Mutating a nanobody against Spx

The target is the transcriptional regulator Spx from Bacillaceae.

Target sequence: MAVTIYGLGCKSTKKAKQWMINNQIPFVERDIKKDPLTVPELQDILRLTMEGTDDIIAKRSSHYQKVEVDFDDLSLVELLEMIQEQPKFLKSPIIVDRNKLQVGYNADEIRQFLPRKTRKFQLLNWTQDLKPIEW

Starting nanobody, numbered sequentially like the target: QVKLQESGGGLVQPGGSLRLSCASSVPLKDLLFIGWYRQAPGKQRELVAGILIIRKLKYADSVKGRFTISRDDAKNTVFLQMNSLTTEDTAVYYCNALAFDGDDIDDYWGQGTQVTVSS

Folding the sequences together gives this model.
């Protein structure tokens, strides 16, 4: 199953895309401003999270205390409807394949999307730094 | 930038009614939240009623059954119908909205309208 990058077009999304290109990993990009995630799609993403909605909702507002008062009685479905209506609530990018999830760009964690064969090769390249003969 | 303009405050006897209006400079569909807070002298500002972008209504327990919030999307206006008023409802009522400004959520406030409930 191909990797999908859900993004808002931010710098971190661009970095994730470039990393996939550099590592020859095929991917599909979805611009969630133009094509918002639906409630069922968000539920599928949530199944891959460790902490549920806390893993995917951006909490960078200087007014988060008031946001909490205004939104304190939302059910899970209602919160996902809020995200469907306004994708900017999501952290970006959200990177998924069948069973792997990366929220945001992290140069170490994104390596989880390497094929198993490729991960072995990169470990061998580290040992090649000890070879006296070649690069 | 969201600008909010309240109207409809005033003096009313206990048991009376008032209707507050809040005009938004932007379409209501662009607001994460729009509603009313109030502040009585010496008290903290408190939520009265609001409408979320998903159309869910919120009310403070103290006003449920007496106040009704509604919106007119064509006029970018939110209303607060206030019935069965008591002296405890005396406060400055502020229209408030939440919206994204770039990547962050900002809040916006009107100048406030005084509601006084007195015999």
């Amino acid at each position: 199953m191909a990797v999908t990058i859900y993004g808002l077009g931010c710098k971190s999304t661009k970095k994730a895309k470039q990393w996939m290109i550099n590592n020859q990993i095929p991917f599909v990009e979805r611009d969630i401003k133009k094509d918002p995630l639906t409630v069922p799609e968000l539920q599928d993403i949530l199944r891959l999270t460790m902490e549920g909605t806390d893993d995917i909702i951006a909490k960078r507002s200087s007014h988060y205390q008031k946001v909490e008062v205004d939104f304190d009685d939302l059910s899970l479905v209602e919160l996902l409807e809020m995200i469907q209506e306004q994708p900017k609530f999501l952290k970006s990018p959200i990177i998924v394949d069948r069973n792997k999830l990366q929220v945001g760009y992290n140069a170490d964690e994104i390596r989880q999307f390497l094929p198993r064969k490729t991960r072995k090769f990169q470990l061998l390249n580290w040992t090649q730094d000890l070879k006296p003969i070649e690069w | 930038q969201v600008k909010l303009q309240e109207s409809g405050g005033g003096l009313v006897q206990p048991g009376g009614s008032l209707r507050l209006s809040c005009a938004s400079s932007v379409p209501l569909k662009d607001l994460l939240f729009i509603g009313w807070y109030r502040q009585a002298p010496g008290k903290q500002r408190e939520l009265v009623a609001g409408i979320l972008i998903i159309r869910k209504l919120k009310y403070a327990d103290s006003v449920k059954g007496r106040f009704t919030i509604s919106r007119d999307d064509a006029k970018n206006t939110v209303f607060l119908q206030m019935n069965s008023l008591t002296t405890e409802d005396t406060a400055v009522y502020y229209c408030n909205a939440l919206a994204f400004d770039g990547d962050d959520i900002d809040d916006y406030w009107g100048q406030g309208t005084q509601v006084t409930v007195s015999s």

Every structure and binding outcome described here is a computational prediction, not a measurement.

1. Is F33W likely to make the binder stickier? Phe33, in CDR1, has no stable contact with Spx. Yes, the variant is predicted to be stickier, and it becomes the baseline. Trp33 rests against target Val69, although the binder loses a salt bridge to Asp73 and a hydrogen bond to Ser61. The larger ring probably reaches nonpolar surface that phenylalanine cannot.

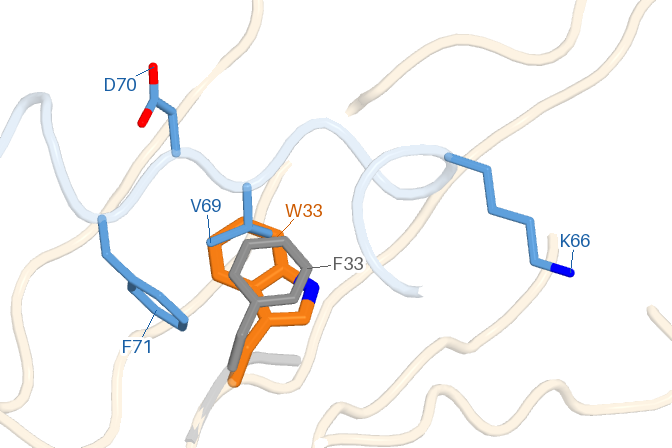
F33W near Spx Val69 and Asp70, with the old side chain gray, the new one orange and target residues blue. The close-ups each come from a single predicted structure, whose polar contacts are dashed; the description keeps to bonds found in a majority of the models.

2. Does the L98R variant retain less affinity than the baseline? Leu98, in CDR3, lies against target Tyr64, Val67 and Val69. Yes, it is predicted to retain less. Arg98 forms a salt bridge with target Asp70 and a hydrogen bond to the Lys66 backbone, but in this background these apparently do not repay the lost hydrophobic packing.

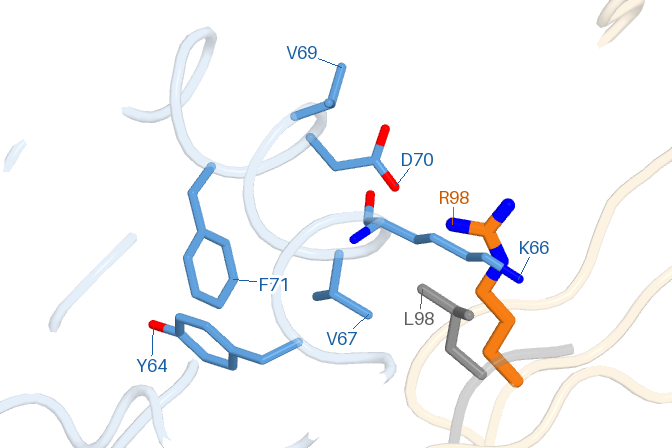
L98R beside target Tyr64, Val67, Val69 and Asp70.

3. Is the effect of L32N positive, negative or null? Leu32, in CDR1, sits against target Gln86 and Phe89. The predicted effect is strongly negative. No reliable binding arrangement emerges, so new contacts are unknown, but a polar amide is plausibly a poor partner for the Phe89 ring.

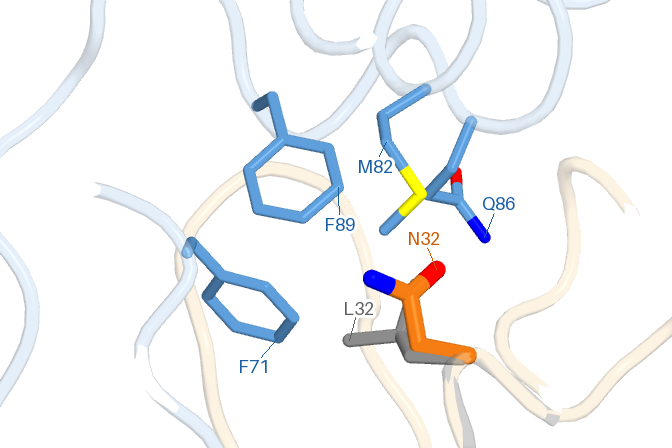
L32N laid onto the baseline pose, near target Phe71, Met82, Gln86 and Phe89.

4. Does binding drop with L98E, which puts an acid in place of the leucine touching target Tyr64, Val67 and Val69? Yes, predicted binding drops sharply. The binder cannot be placed with confidence. Glutamate probably sacrifices the nonpolar contacts and may also repel target Asp70.

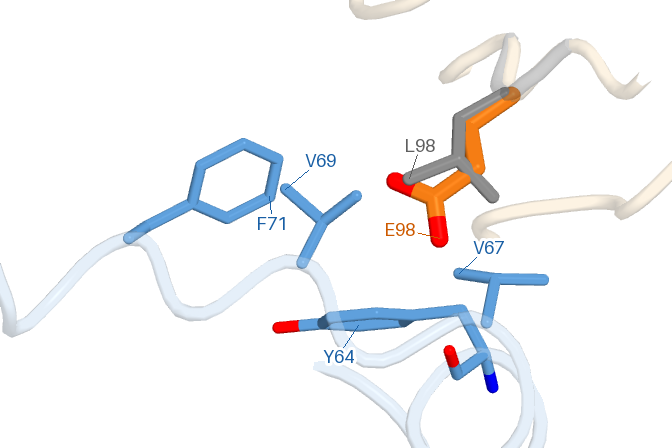
L98E laid onto the baseline pose, near target Tyr64, Val67 and Val69.

5. What verdict describes the consequence of F100Y, D104H and D107N? In CDR3, Phe100 touches target Arg60, Gln86, Lys88 and Phe89, Asp104 meets Ser61, and Asp107 grazes His63, Lys66 and Val67. Decline is the prediction. Asn107 settles against Val67, but Tyr100 loses Arg60, His104 has no lasting partner, and binder Asp106 loses its hydrogen bond to His63. Any of these losses could contribute.

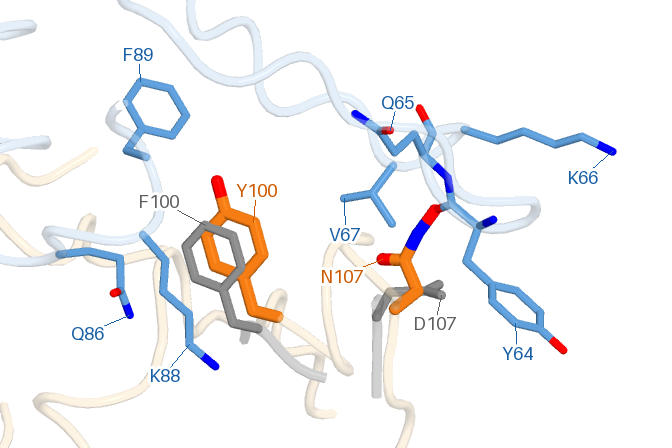
F100Y and D107N with target Val67, Gln86, Lys88 and Phe89.

6. Is D103E likely to make the binder stickier? Asp103, in CDR3, has a backbone hydrogen bond with target Arg60. No, the variant is expected to be less sticky. Glu103 only brushes Arg60. Since the charge is unchanged, the longer side chain may disturb how the loop sits.

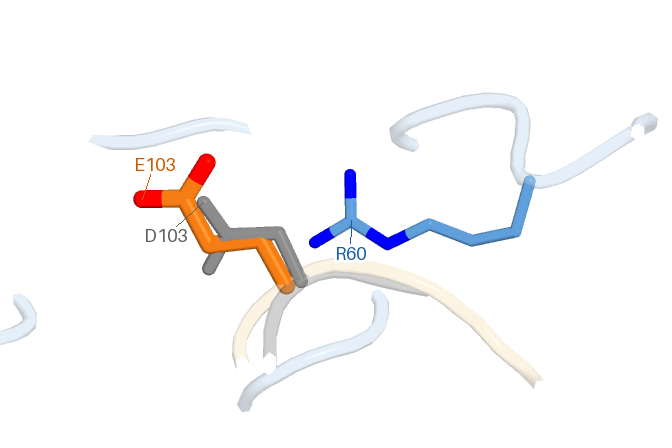
D103E beside target Arg60.

7. Does a variant with W33I, I54V and N96L retain less affinity? Trp33 touches target Val69, Ile54 in CDR2 lies on Glu78, Glu81 and Met82, and Asn96 in CDR3 meets Val67. Yes, it is predicted to retain far less. No dependable complex emerges. Shrinking two packing side chains may be responsible, but the three mutations cannot be separated.

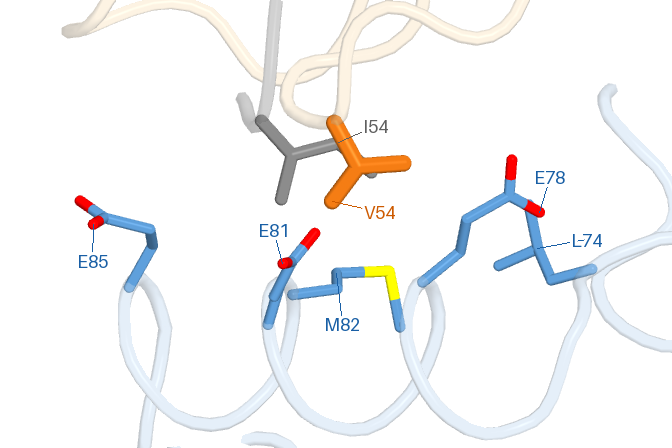
I54V near target Glu78, Glu81 and Met82.

8. Is the effect of F100W, D104S and D106Q positive, negative or null? Phe100 contacts target Arg60, Gln86, Lys88 and Phe89, Asp104 touches Ser61, and Asp106 hydrogen-bonds to His63. The computed effect is negative. Trp100 gains a hydrogen bond to Gln86, but Ser104 has no stable contact and Gln106 hardly reaches His63. Losing the aspartates' contacts may outweigh whatever the larger ring adds.

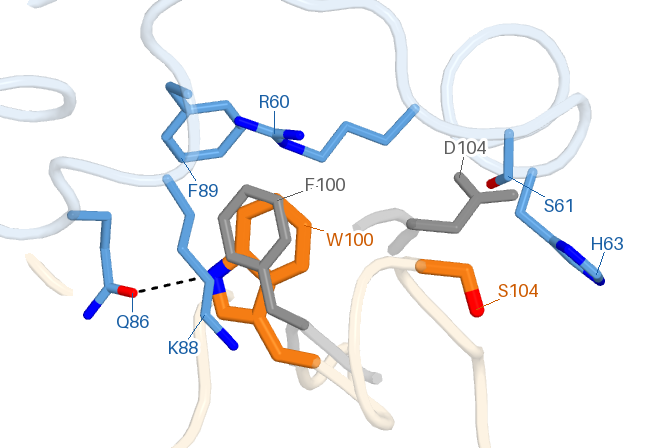
F100W and D104S with target Ser61, His63, Gln86 and Phe89.

9. Does binding drop with L32I, I53V and L98R? Leu32 touches target Gln86 and Phe89, Ile53 in CDR2 touches Met82 and Glu85, and Leu98 covers Tyr64, Val67 and Val69. No, predicted binding climbs, and all three mutations join the baseline. Ile32 and Val53 keep their predecessors' partners, and Arg98 pairs with target Asp70. Binder Lys29, Leu52 and Lys56 gain contacts, while Trp33 leaves Val69. Because L98R alone is unfavorable, the other mutations may offset its cost or seat the binder in a way that suits arginine.

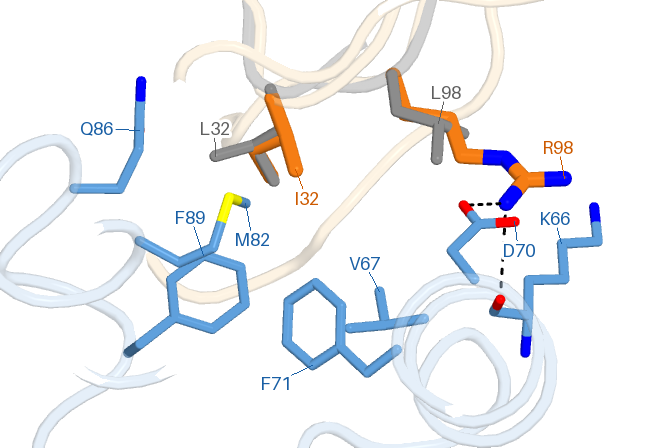
L32I and L98R with target Asp70, Phe71, Gln86 and Phe89.

10. What change follows from I34V, L57K and F100W? Ile34 in CDR1 and Leu57 in CDR2 make no consistent contact, while Phe100 rests on target Lys88 and Phe89. None: predicted binding is about the same, and the baseline stays. Trp100 adds target His63, but binder Leu52 leaves Leu74 and binder Asp107 loses its salt bridge to Lys66. The gains and losses may cancel.

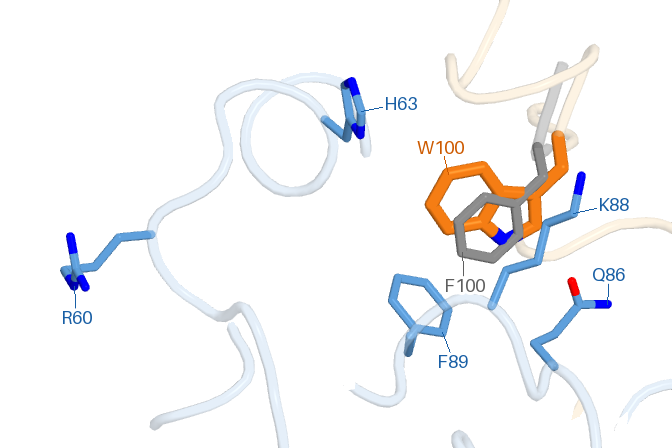
F100W near target His63, Lys88 and Phe89.

11. Are L57K, F100W and D106Y likely to make the binder stickier? Leu57 has no regular partner, Phe100 touches target Lys88 and Phe89, and Asp106 hydrogen-bonds to His63. Yes, the variant is predicted to be stickier and becomes the baseline. Trp100 again reaches His63, while neither Lys57 nor Tyr106 holds on to Spx. Target Lys66 trades its salt bridge with binder Asp107 for one with Asp104 and gains a backbone hydrogen bond with Ile105. Comparison with the previous variant suggests that D106Y helps by rearranging CDR3, though keeping Ile34 could also matter.

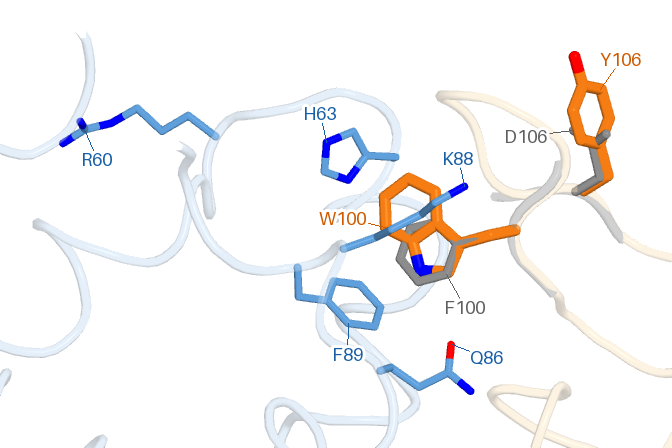
F100W and D106Y near target His63, Lys88 and Phe89.

12. Does a variant with K29S, L31I and D104L retain less affinity? Lys29 and Leu31, in CDR1, skim target Gln86, and Asp104 pairs with Lys66. Yes, it is modelled to retain less. Ser29 gains a backbone hydrogen bond to Gln86 and Leu104 leans on target His63, but the salt bridges to Lys66 and, from Arg98, to Asp70 disappear. Ile32 also loses target Phe71. The new contacts probably cannot compensate.

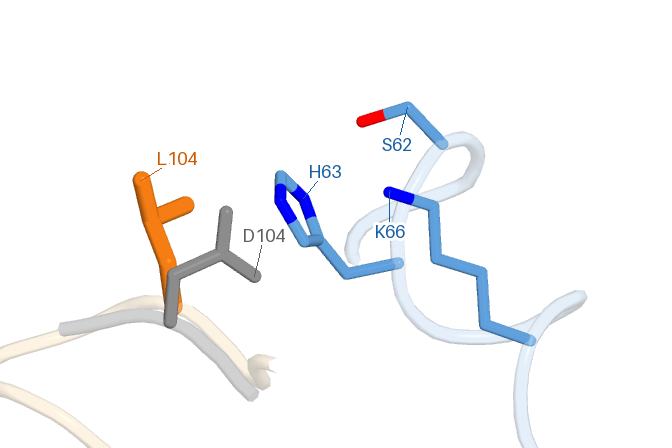
D104L beside target Ser62, His63 and Lys66.

13. Is the effect of W33Y, I54L and I105F positive, negative or null? Trp33 now touches target Asp70, Ile54 lies on Glu78, Glu81 and Met82, and Ile105 nestles among His63, Val67 and Phe89. The predicted effect is strongly negative. Without a trustworthy pose the cause is uncertain, though a bulky ring at 105 or different branching at 54 could spoil a close fit.

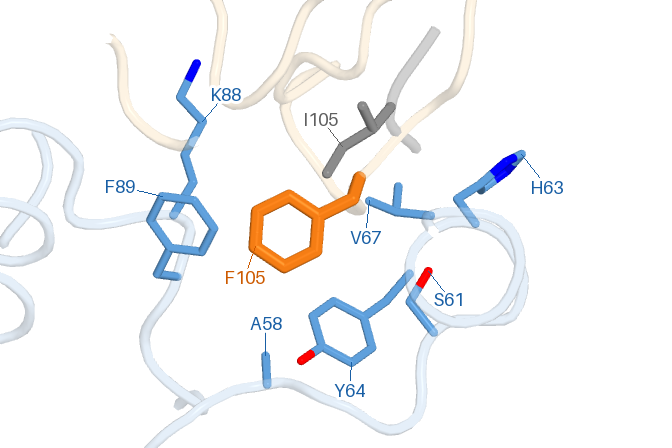
I105F among target His63, Val67 and Phe89.

14. Does binding drop with L31I, I32L and R98L? Leu31 grazes target Gln86, Ile32 contacts Val67, Phe71, Gln86 and Phe89, and Arg98 pairs with Asp70. Yes, predicted binding drops steeply. The binder shifts, and Leu32 meets target Met82 instead of Val67 and Phe71. Leu98 regains its hydrophobic patch, but the salt bridges to Asp70 and Lys66 are gone. Both altered packing and lost charge pairs may contribute.

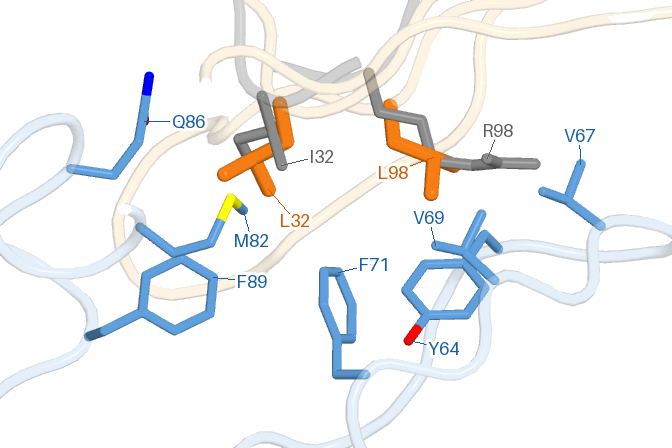
I32L and R98L with target Val67, Val69, Phe71 and Phe89.

15. Which word sums up V53Y, I54V and K58G, all in CDR2? Val53 and Ile54 lie on the target helix around Met82, while Lys58 forms a salt bridge with Asp72 and hydrogen-bonds to the backbone of Val69 and Asp70. Decline, and the predicted fall is large. No convincing pose is found. Glycine cannot replace lysine's polar contacts and tyrosine may crowd the helix, but no single cause is isolated.

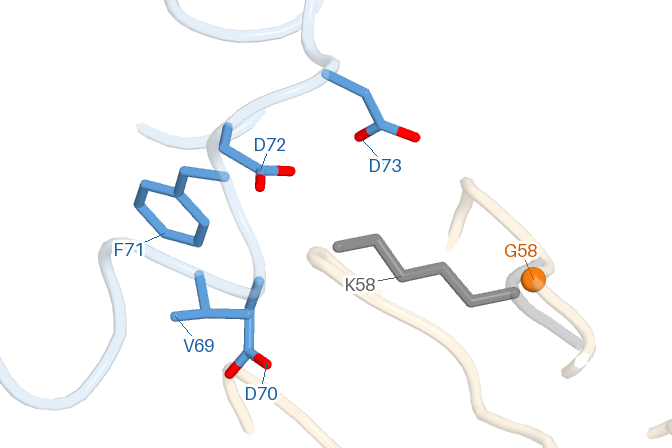
K58G laid onto the baseline pose, near target Val69, Asp70 and Asp72.

16. Is I32L alone likely to make the binder stickier? Ile32 touches target Val67, Phe71, Gln86 and Phe89. No, the variant is predicted to be far less sticky. Leu32 keeps Gln86 and Phe89 but loses Val67 and Phe71, and binder Leu52 leaves Met82. Leucine and isoleucine are isomers, so shape is the likely reason: branching nearer the backbone seems to fill this site better.

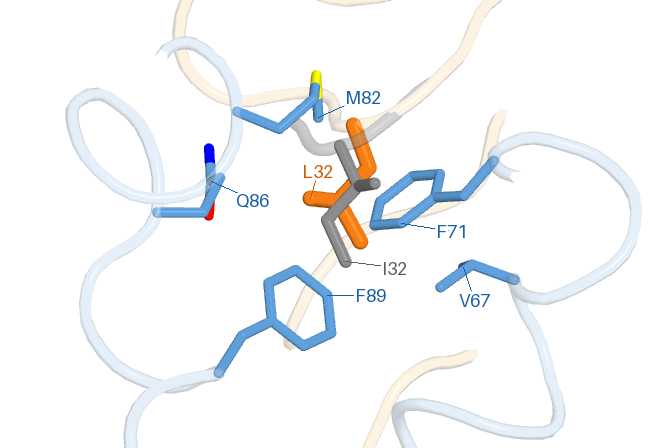
I32L among target Val67, Phe71, Gln86 and Phe89.

The best design is variant 11, predicted to bind far better than the start. It carries L32I, F33W, I53V, L57K, L98R, F100W and D106Y.

Its sequence: QVKLQESGGGLVQPGGSLRLSCASSVPLKDLIWIGWYRQAPGKQRELVAGILVIRKKKYADSVKGRFTISRDDAKNTVFLQMNSLTTEDTAVYYCNARAWDGDDIYDYWGQGTQVTVSS

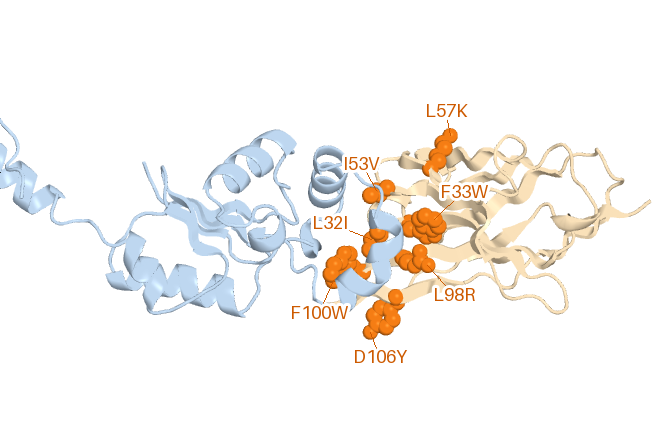
The final complex, with Spx pale blue, the nanobody pale orange and side chains that differ from the start as orange spheres.

Against Spx, the predictions favor closely fitted hydrophobic packing bordered by charge pairs. The clearest preferences are binder Ile32, against target Val67, Phe71 and Phe89, and tryptophan over phenylalanine at binder position 33. Less directly, they support aliphatic side chains at 52 to 54 around target Met82, isoleucine at 105, and an aromatic ring at 100 beside target Lys88 and Phe89. Binder Lys56, Lys58 and Arg98 supply positive charge for target Glu78, Asp72 and Asp70, while binder Asp104 complements Lys66. Arg98 depends on context, being unfavorable alone but accepted alongside Ile32 and Val53.

The predictions disfavor asparagine or leucine at binder position 32 and glutamate at 98 or 103. Combinations that replace Ile54, Lys58, Asp104 or Ile105 also fare poorly, although their individual costs remain unresolved.